Shaping an antibody to an acidic loop on a PadR-like regulator

How does an antibody grip a surface that water already suits well? This site on a PadR-like family transcriptional regulator from Deinococcus centers on a loop of aspartates, histidines and aromatic rings, flanked by helices. A binder has to cover the rings while replacing the hydrogen bonds that nearby polar groups lose with their water.

The target sequence is: MPPRMTPQTIAVLLALAQDFDHDHYGFDLLRQTGLQSGTVYPALIRLETHGLVRHFWEEIDPTQAGRPRRRLYRLTASGIELARQLQGRQTGQGVGALA

The starting antibody Fv is: VH: EVQLVQSGPELKKPGASVKVSCKASGYTSTGYIMNWVRQAPGQGLEWMGWIRVHNGKPTYADDFKGRFVFSLDTSVSTAYLQISSLKAEDTAVYYCERYFRVSNWGQGTLVTVSS VL: DIQVTQSPSSLSASVGDRVTITCITSTDIVSFVNWYQQKPGKVPKLLISGFFKLQPGVPSRFSGSGSGTDFTLTISSLQPEDVATYYCLQRDPTLYTFGQGTKVEIK

Backbone model:
């Protein structure tokens, strides 16, 4: 069952769906959506809570890489299907439309 | 901009092995997949599979399970396709392809297998 | 496995003609269809991805449409530089499948 979606949450979902095959850093989503971190990360949490997104940690050795592991995000199958449905209802405003 | 540079053409005899490299340059993250695509002479494109960069996990199309192995060396930003027990029907151009917002294709590597 | 049937296998049209190329998948899929152009002797180039998004630098005469199992690439006004083979790619979250290709020529 899809959650109610704010325009900002829809924007994050559709940005993930553009490249659904890939794992996304949160930073890439800031660039893609033009939204602030205070908006993108709560949207990712909401999407994950509803089973539309999953996060993964990079599988790197932090010592060899010289940095901490970062979170990556990917749509679930349900997230992809919701994104397709929302894409079909866009009114030409670019990213996402209100339901 | 990401560029993908593949190793040069290979001429092999049946039963040999070949390893095609695909080096990524420019800004790259680990959040993408690398696809491998085959095109036999005069034929269409065939998707062979992908390898997920952040964990090195390959996925193969059914026709490419077995003699075809994808691997990575992330220290040099390079993906590899290895083909063992080469057959004449493996003669083709092999492409690597990365898609993230835009599509980047390697230039292709011709592998010719003849006795 | 998902099968993809692309039609026609070839076509010949005049400059300015509207051209349509169709891909039919064997099942209603969750994922998306990409369209690629391959000019003779060149590497493939992505034209349209995801939600029928035209890629940067691709002329606006190209468009994608479709739903369910039927997907279409349209060239609204064929130009000489559009001579190429066109491929659809079905993108399911676990596997991809190319159509057989459509060779487009100018008569």

All structures and outcomes here are computed predictions, and real binding may differ. The prefixes H: and L: mark the antibody's heavy and light chains, each numbered sequentially, while target residues have no prefix. Each mutant is compared with its parent, the best design so far.

Could H:G31I, in CDR-H1, weaken the interaction? Yes, it likely does, and glycine stays. The glycine makes a backbone-to-backbone hydrogen bond with D23, whereas the mutant cannot be placed reliably. A branched side chain may obstruct that close approach.

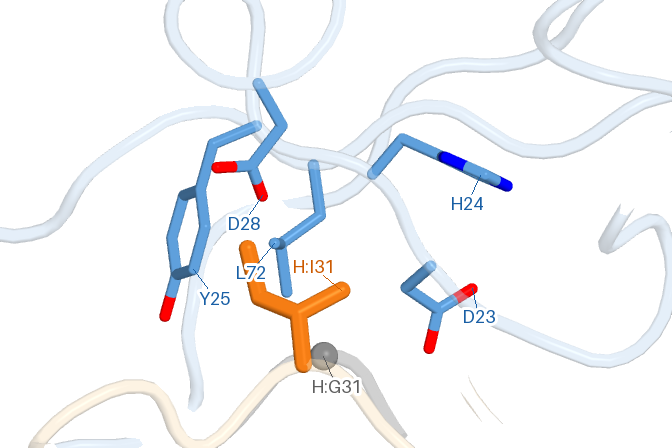
H:G31I is overlaid on the parent's pose near D23, Y25 and D28, with the old residue in gray, the new in orange and the target's in blue. Here and below, any dashes link polar atoms that lie close in one sampled model; the description keeps to bonds found in a majority of the models.

Does L:K53V, in CDR-L2, outperform the parent? No, they are predicted to bind alike, so lysine stays. Both side chains only graze Q18, suggesting that the charge matters little. Contacts from L:V30 to R84 and L:S31 to F20 disappear at no evident cost.

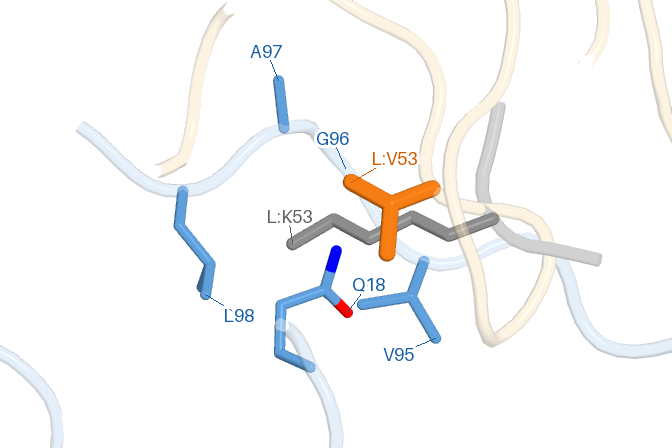
L:K53V is shown with Q18 and the target's V95 to L98.

Does H:I33Y, in CDR-H1, reduce affinity? Yes, predicted affinity falls sharply, and isoleucine stays. Its backbone hydrogen-bonds to H22 in the central loop. Tyrosine leaves the binding arrangement uncertain, perhaps because its long ring cannot fit there.

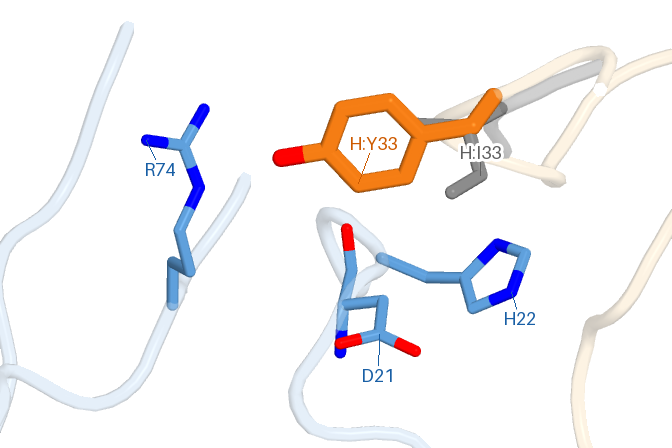
H:I33Y is overlaid on the parent's pose beside D21, H22 and R74.

What does H:G31Q together with L:P93H mean for binding? Greatly reduced binding is expected, and neither is kept. In the parent, the glycine bonds to D23 and the CDR-L3 proline rests against I80. The mutant has no dependable pose. The blame cannot be divided, though the result fits a need for a small residue at H:31.

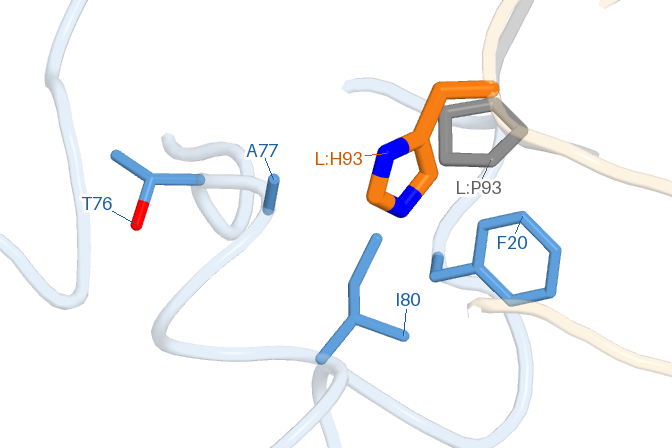
L:P93H is overlaid on the parent's pose near F20, A77 and I80.

Is L:G50T, in CDR-L2, a neutral change? No, it is predicted to help, and this mutant becomes the parent. Glycine has no consistent partner, but threonine lies against Q18 and forms hydrogen bonds with it involving each residue's backbone. Its hydroxyl and methyl groups plausibly suit this polar helix end. The L:V30 bond to R84 and the L:S31 contact with F20 are lost.

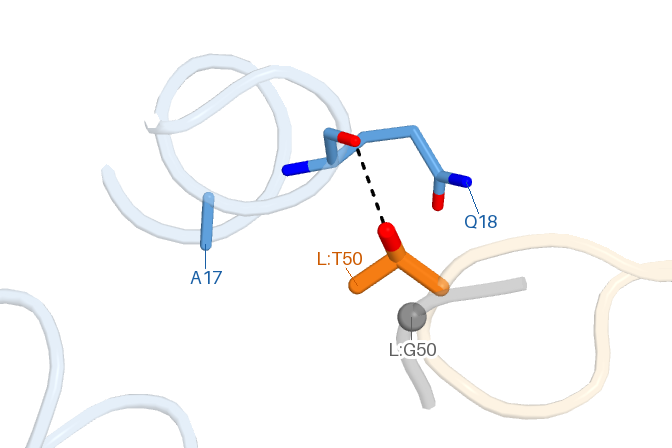
L:G50T is shown beside A17 and Q18.

Which binds more strongly, H:S29F or the parent? Neither; the predictions look equivalent, and serine stays. This CDR-H1 serine brushes Y25 and D28, while phenylalanine finds no lasting contact, so its ring seems to go unused. The backbone bonds from H:G31 to D23 and H:I33 to H22 also vanish without an apparent penalty.

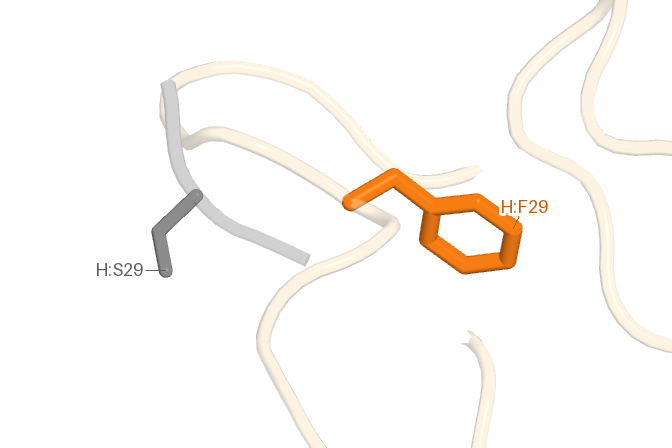
H:S29F is shown with the parent overlaid on the mutant's pose and no target residue close enough to draw.

Could H:S29I with L:T50S weaken the interaction? Yes, it is predicted to weaken it greatly, and both are dropped. The parent's light touch at H:29 and close fit to Q18 give way to an unresolved pose. Serine keeps threonine's hydroxyl but lacks its methyl, which may matter, although the isoleucine could equally be responsible.

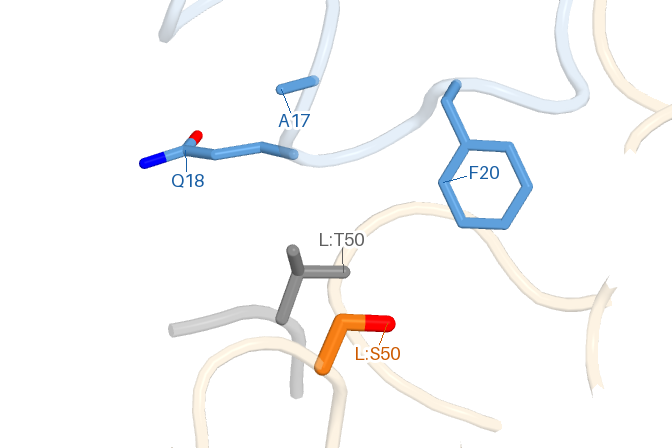
L:T50S is shown with A17, Q18 and F20.

Does L:T50E outperform the parent? No, its modelled binding is far weaker, so threonine stays. No convincing arrangement replaces the contacts with Q18. Glutamate may be too long, and its charge may be unwelcome beside an acidic loop.

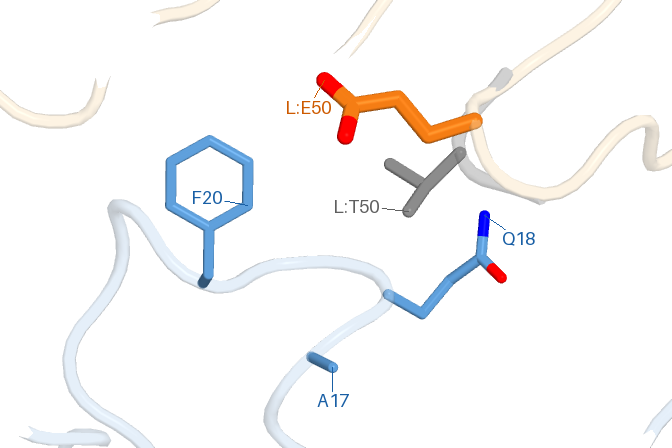
L:T50E is overlaid on the parent's pose near A17, Q18 and F20.

Does L:V30T, in CDR-L1, reduce affinity? No, predicted affinity seems steady, and valine stays. Valine leans on I80, while the similarly shaped but more polar threonine just reaches R84. That hydrophobic contact appears dispensable.

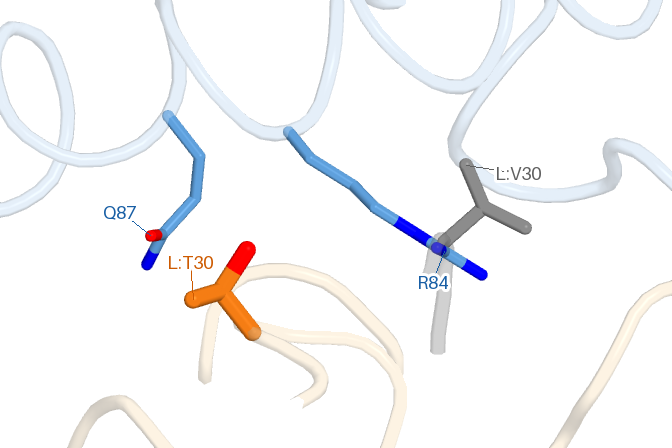
L:V30T is shown near R84 and Q87, with the parent overlaid on the mutant's pose.

What is the consequence of L:V30N? Binding is expected to be about the same, and the parent stands. Asparagine keeps the I80 contact, adds A77 and hydrogen-bonds to the backbone of E81. The cost of stripping water from its amide may cancel these gains.

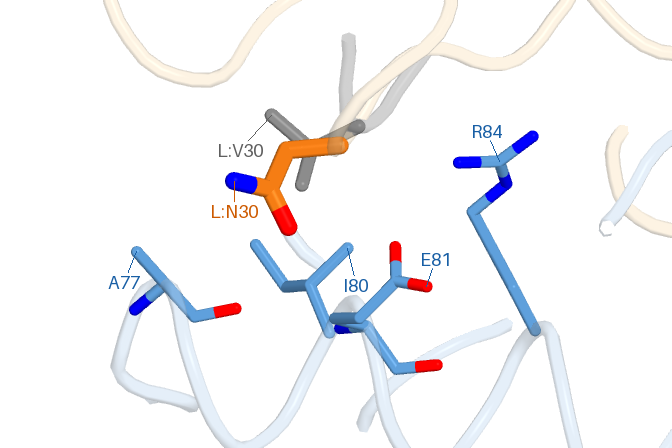
L:V30N is shown with A77, I80, E81 and R84.

Is L:T50D neutral for binding? No, it is predicted to be very detrimental and is discarded. Where threonine fits against Q18, aspartate yields no trustworthy pose. Since short and long acids both fare badly, charge is a likelier shared cause than length.

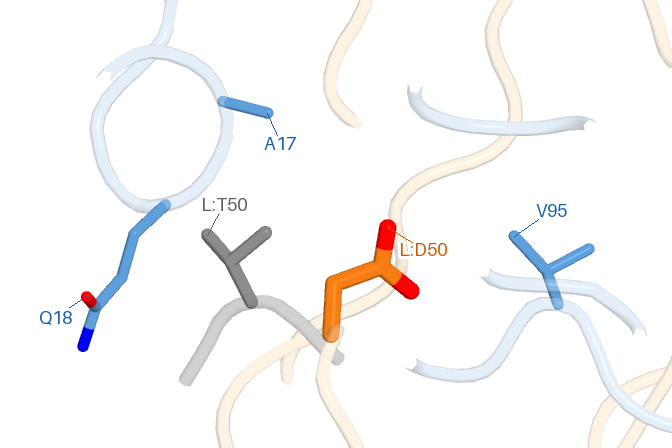
L:T50D is shown with A17, Q18 and V95.

Which binds more strongly, the parent or the mutant with H:T30Y and H:R101S? The mutant is predicted to be stronger and becomes the parent. In CDR-H1, tyrosine trades threonine's hydrogen bond to Y25 for packing against it. In CDR-H3, arginine's backbone bond to D19 and contact with Q32 dwindle to glancing contacts from serine, and H:I33 loses its bond to H22. Aromatic packing or relief of crowding could explain the gain, but neither mutation is tested alone.

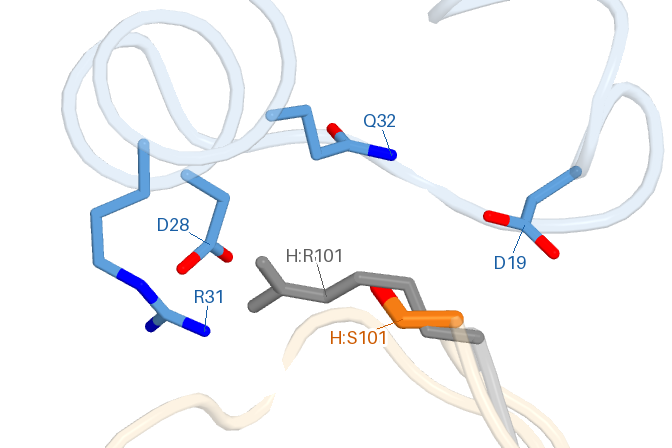
H:R101S is shown with D19, D28, R31 and Q32.

Could H:F100Y, in CDR-H3, weaken the interaction? Unlikely; it is expected to strengthen it, and it is carried forward. Phenylalanine contacts H22 and D28. Tyrosine keeps both, adds D19, H24 and Q32, and hydrogen-bonds to H24, so a hydroxyl-tipped ring seems well matched to these polar surroundings. Other shifts may contribute: H:Y30 reaches F27 and the H:G31 backbone bonds to D28, although H:R52 loses its salt bridge with D23.

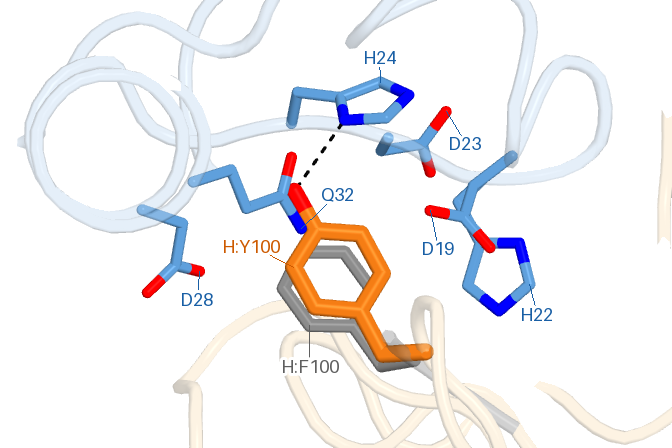
H:F100Y is shown among D19, H22, H24, D28 and Q32.

Does L:D92S, in CDR-L3, outperform the parent? No, their computed binding is alike, and aspartate stays. Either residue only skims F20 and D21, so removing this peripheral charge seems to offer little.

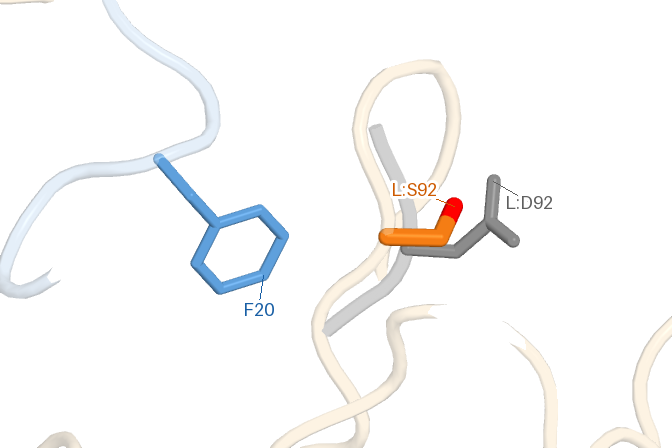
L:D92S is shown beside F20.

Does H:Y99Q, in CDR-H3, reduce affinity? No, modelled affinity holds steady, and tyrosine stays. Glutamine preserves both the backbone hydrogen bond and the packing with H22, while contacts elsewhere reshuffle. The ring itself appears unnecessary here.

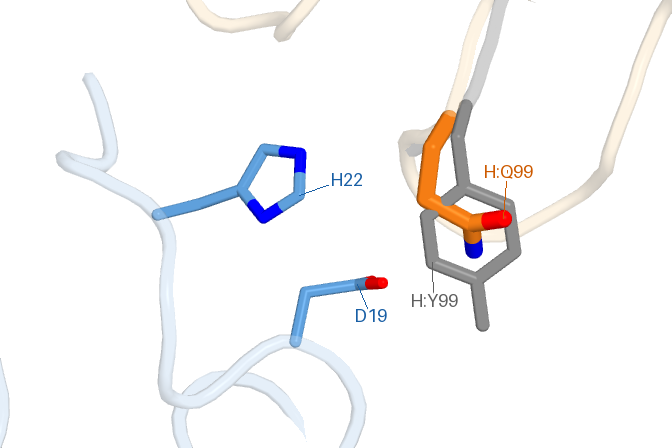
H:Y99Q is shown with D19 and H22.

What does L:V30N do in the present parent? Predicted binding is again essentially unaltered, and valine stays. Here valine rests on R84, whereas asparagine rests on I80 and the neighboring L:S31 backbone bonds to R84. This looks like an even exchange.

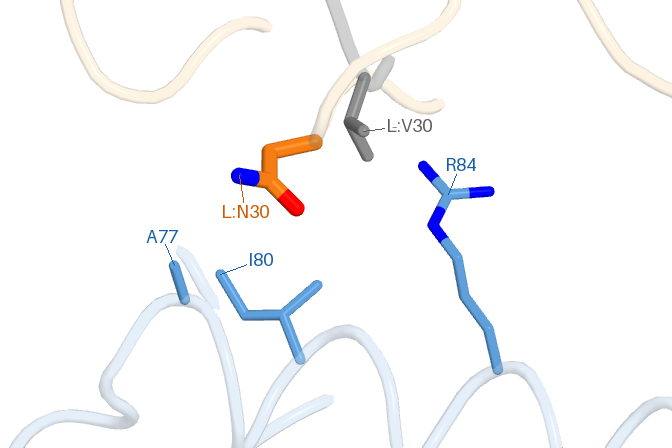
L:V30N is shown with A77, I80 and R84.

The best design overall carries L:G50T, H:T30Y, H:R101S and H:F100Y. It is predicted to bind far better than the starting antibody, with a confidently modelled interface.

Its sequence is: VH: EVQLVQSGPELKKPGASVKVSCKASGYTSYGYIMNWVRQAPGQGLEWMGWIRVHNGKPTYADDFKGRFVFSLDTSVSTAYLQISSLKAEDTAVYYCERYYSVSNWGQGTLVTVSS VL: DIQVTQSPSSLSASVGDRVTITCITSTDIVSFVNWYQQKPGKVPKLLISTFFKLQPGVPSRFSGSGSGTDFTLTISSLQPEDVATYYCLQRDPTLYTFGQGTKVEIK

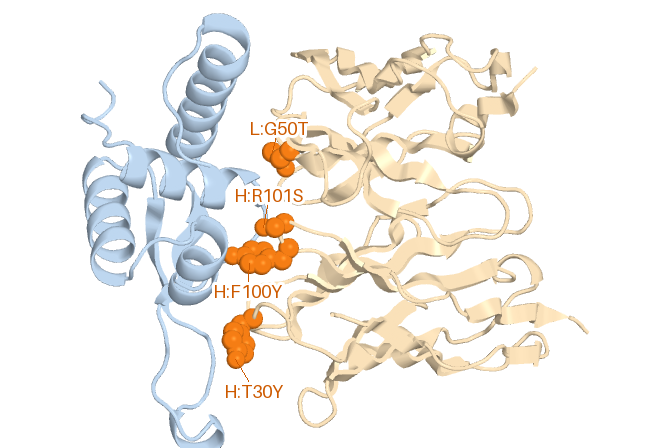
The whole final complex shows the target in pale blue and the antibody in pale orange, with side chains that differ from the start as orange spheres.

The predictions favor a binder that meets the central loop with both packing and hydrogen bonds. Tyrosine at H:100 reaches H22 and H24, while L:R91 and L:Y96 engage D21. Tyrosine at H:30, against Y25 and F27, is favored as a pair with serine at H:101, which bonds to D19 and Q32 in the final complex. Beside Q18, L:50 does best with a compact, uncharged threonine. The rings of L:F32 and L:F51 cover F20 and the adjacent helices, though they, like the D21 partners, are untested by mutation.

The predictions argue against acids at L:50, bulk in place of glycine at H:31 and tyrosine at H:33. The single substitutions at H:29, H:99, L:30, L:53 and L:92 make little difference, even when they add contacts.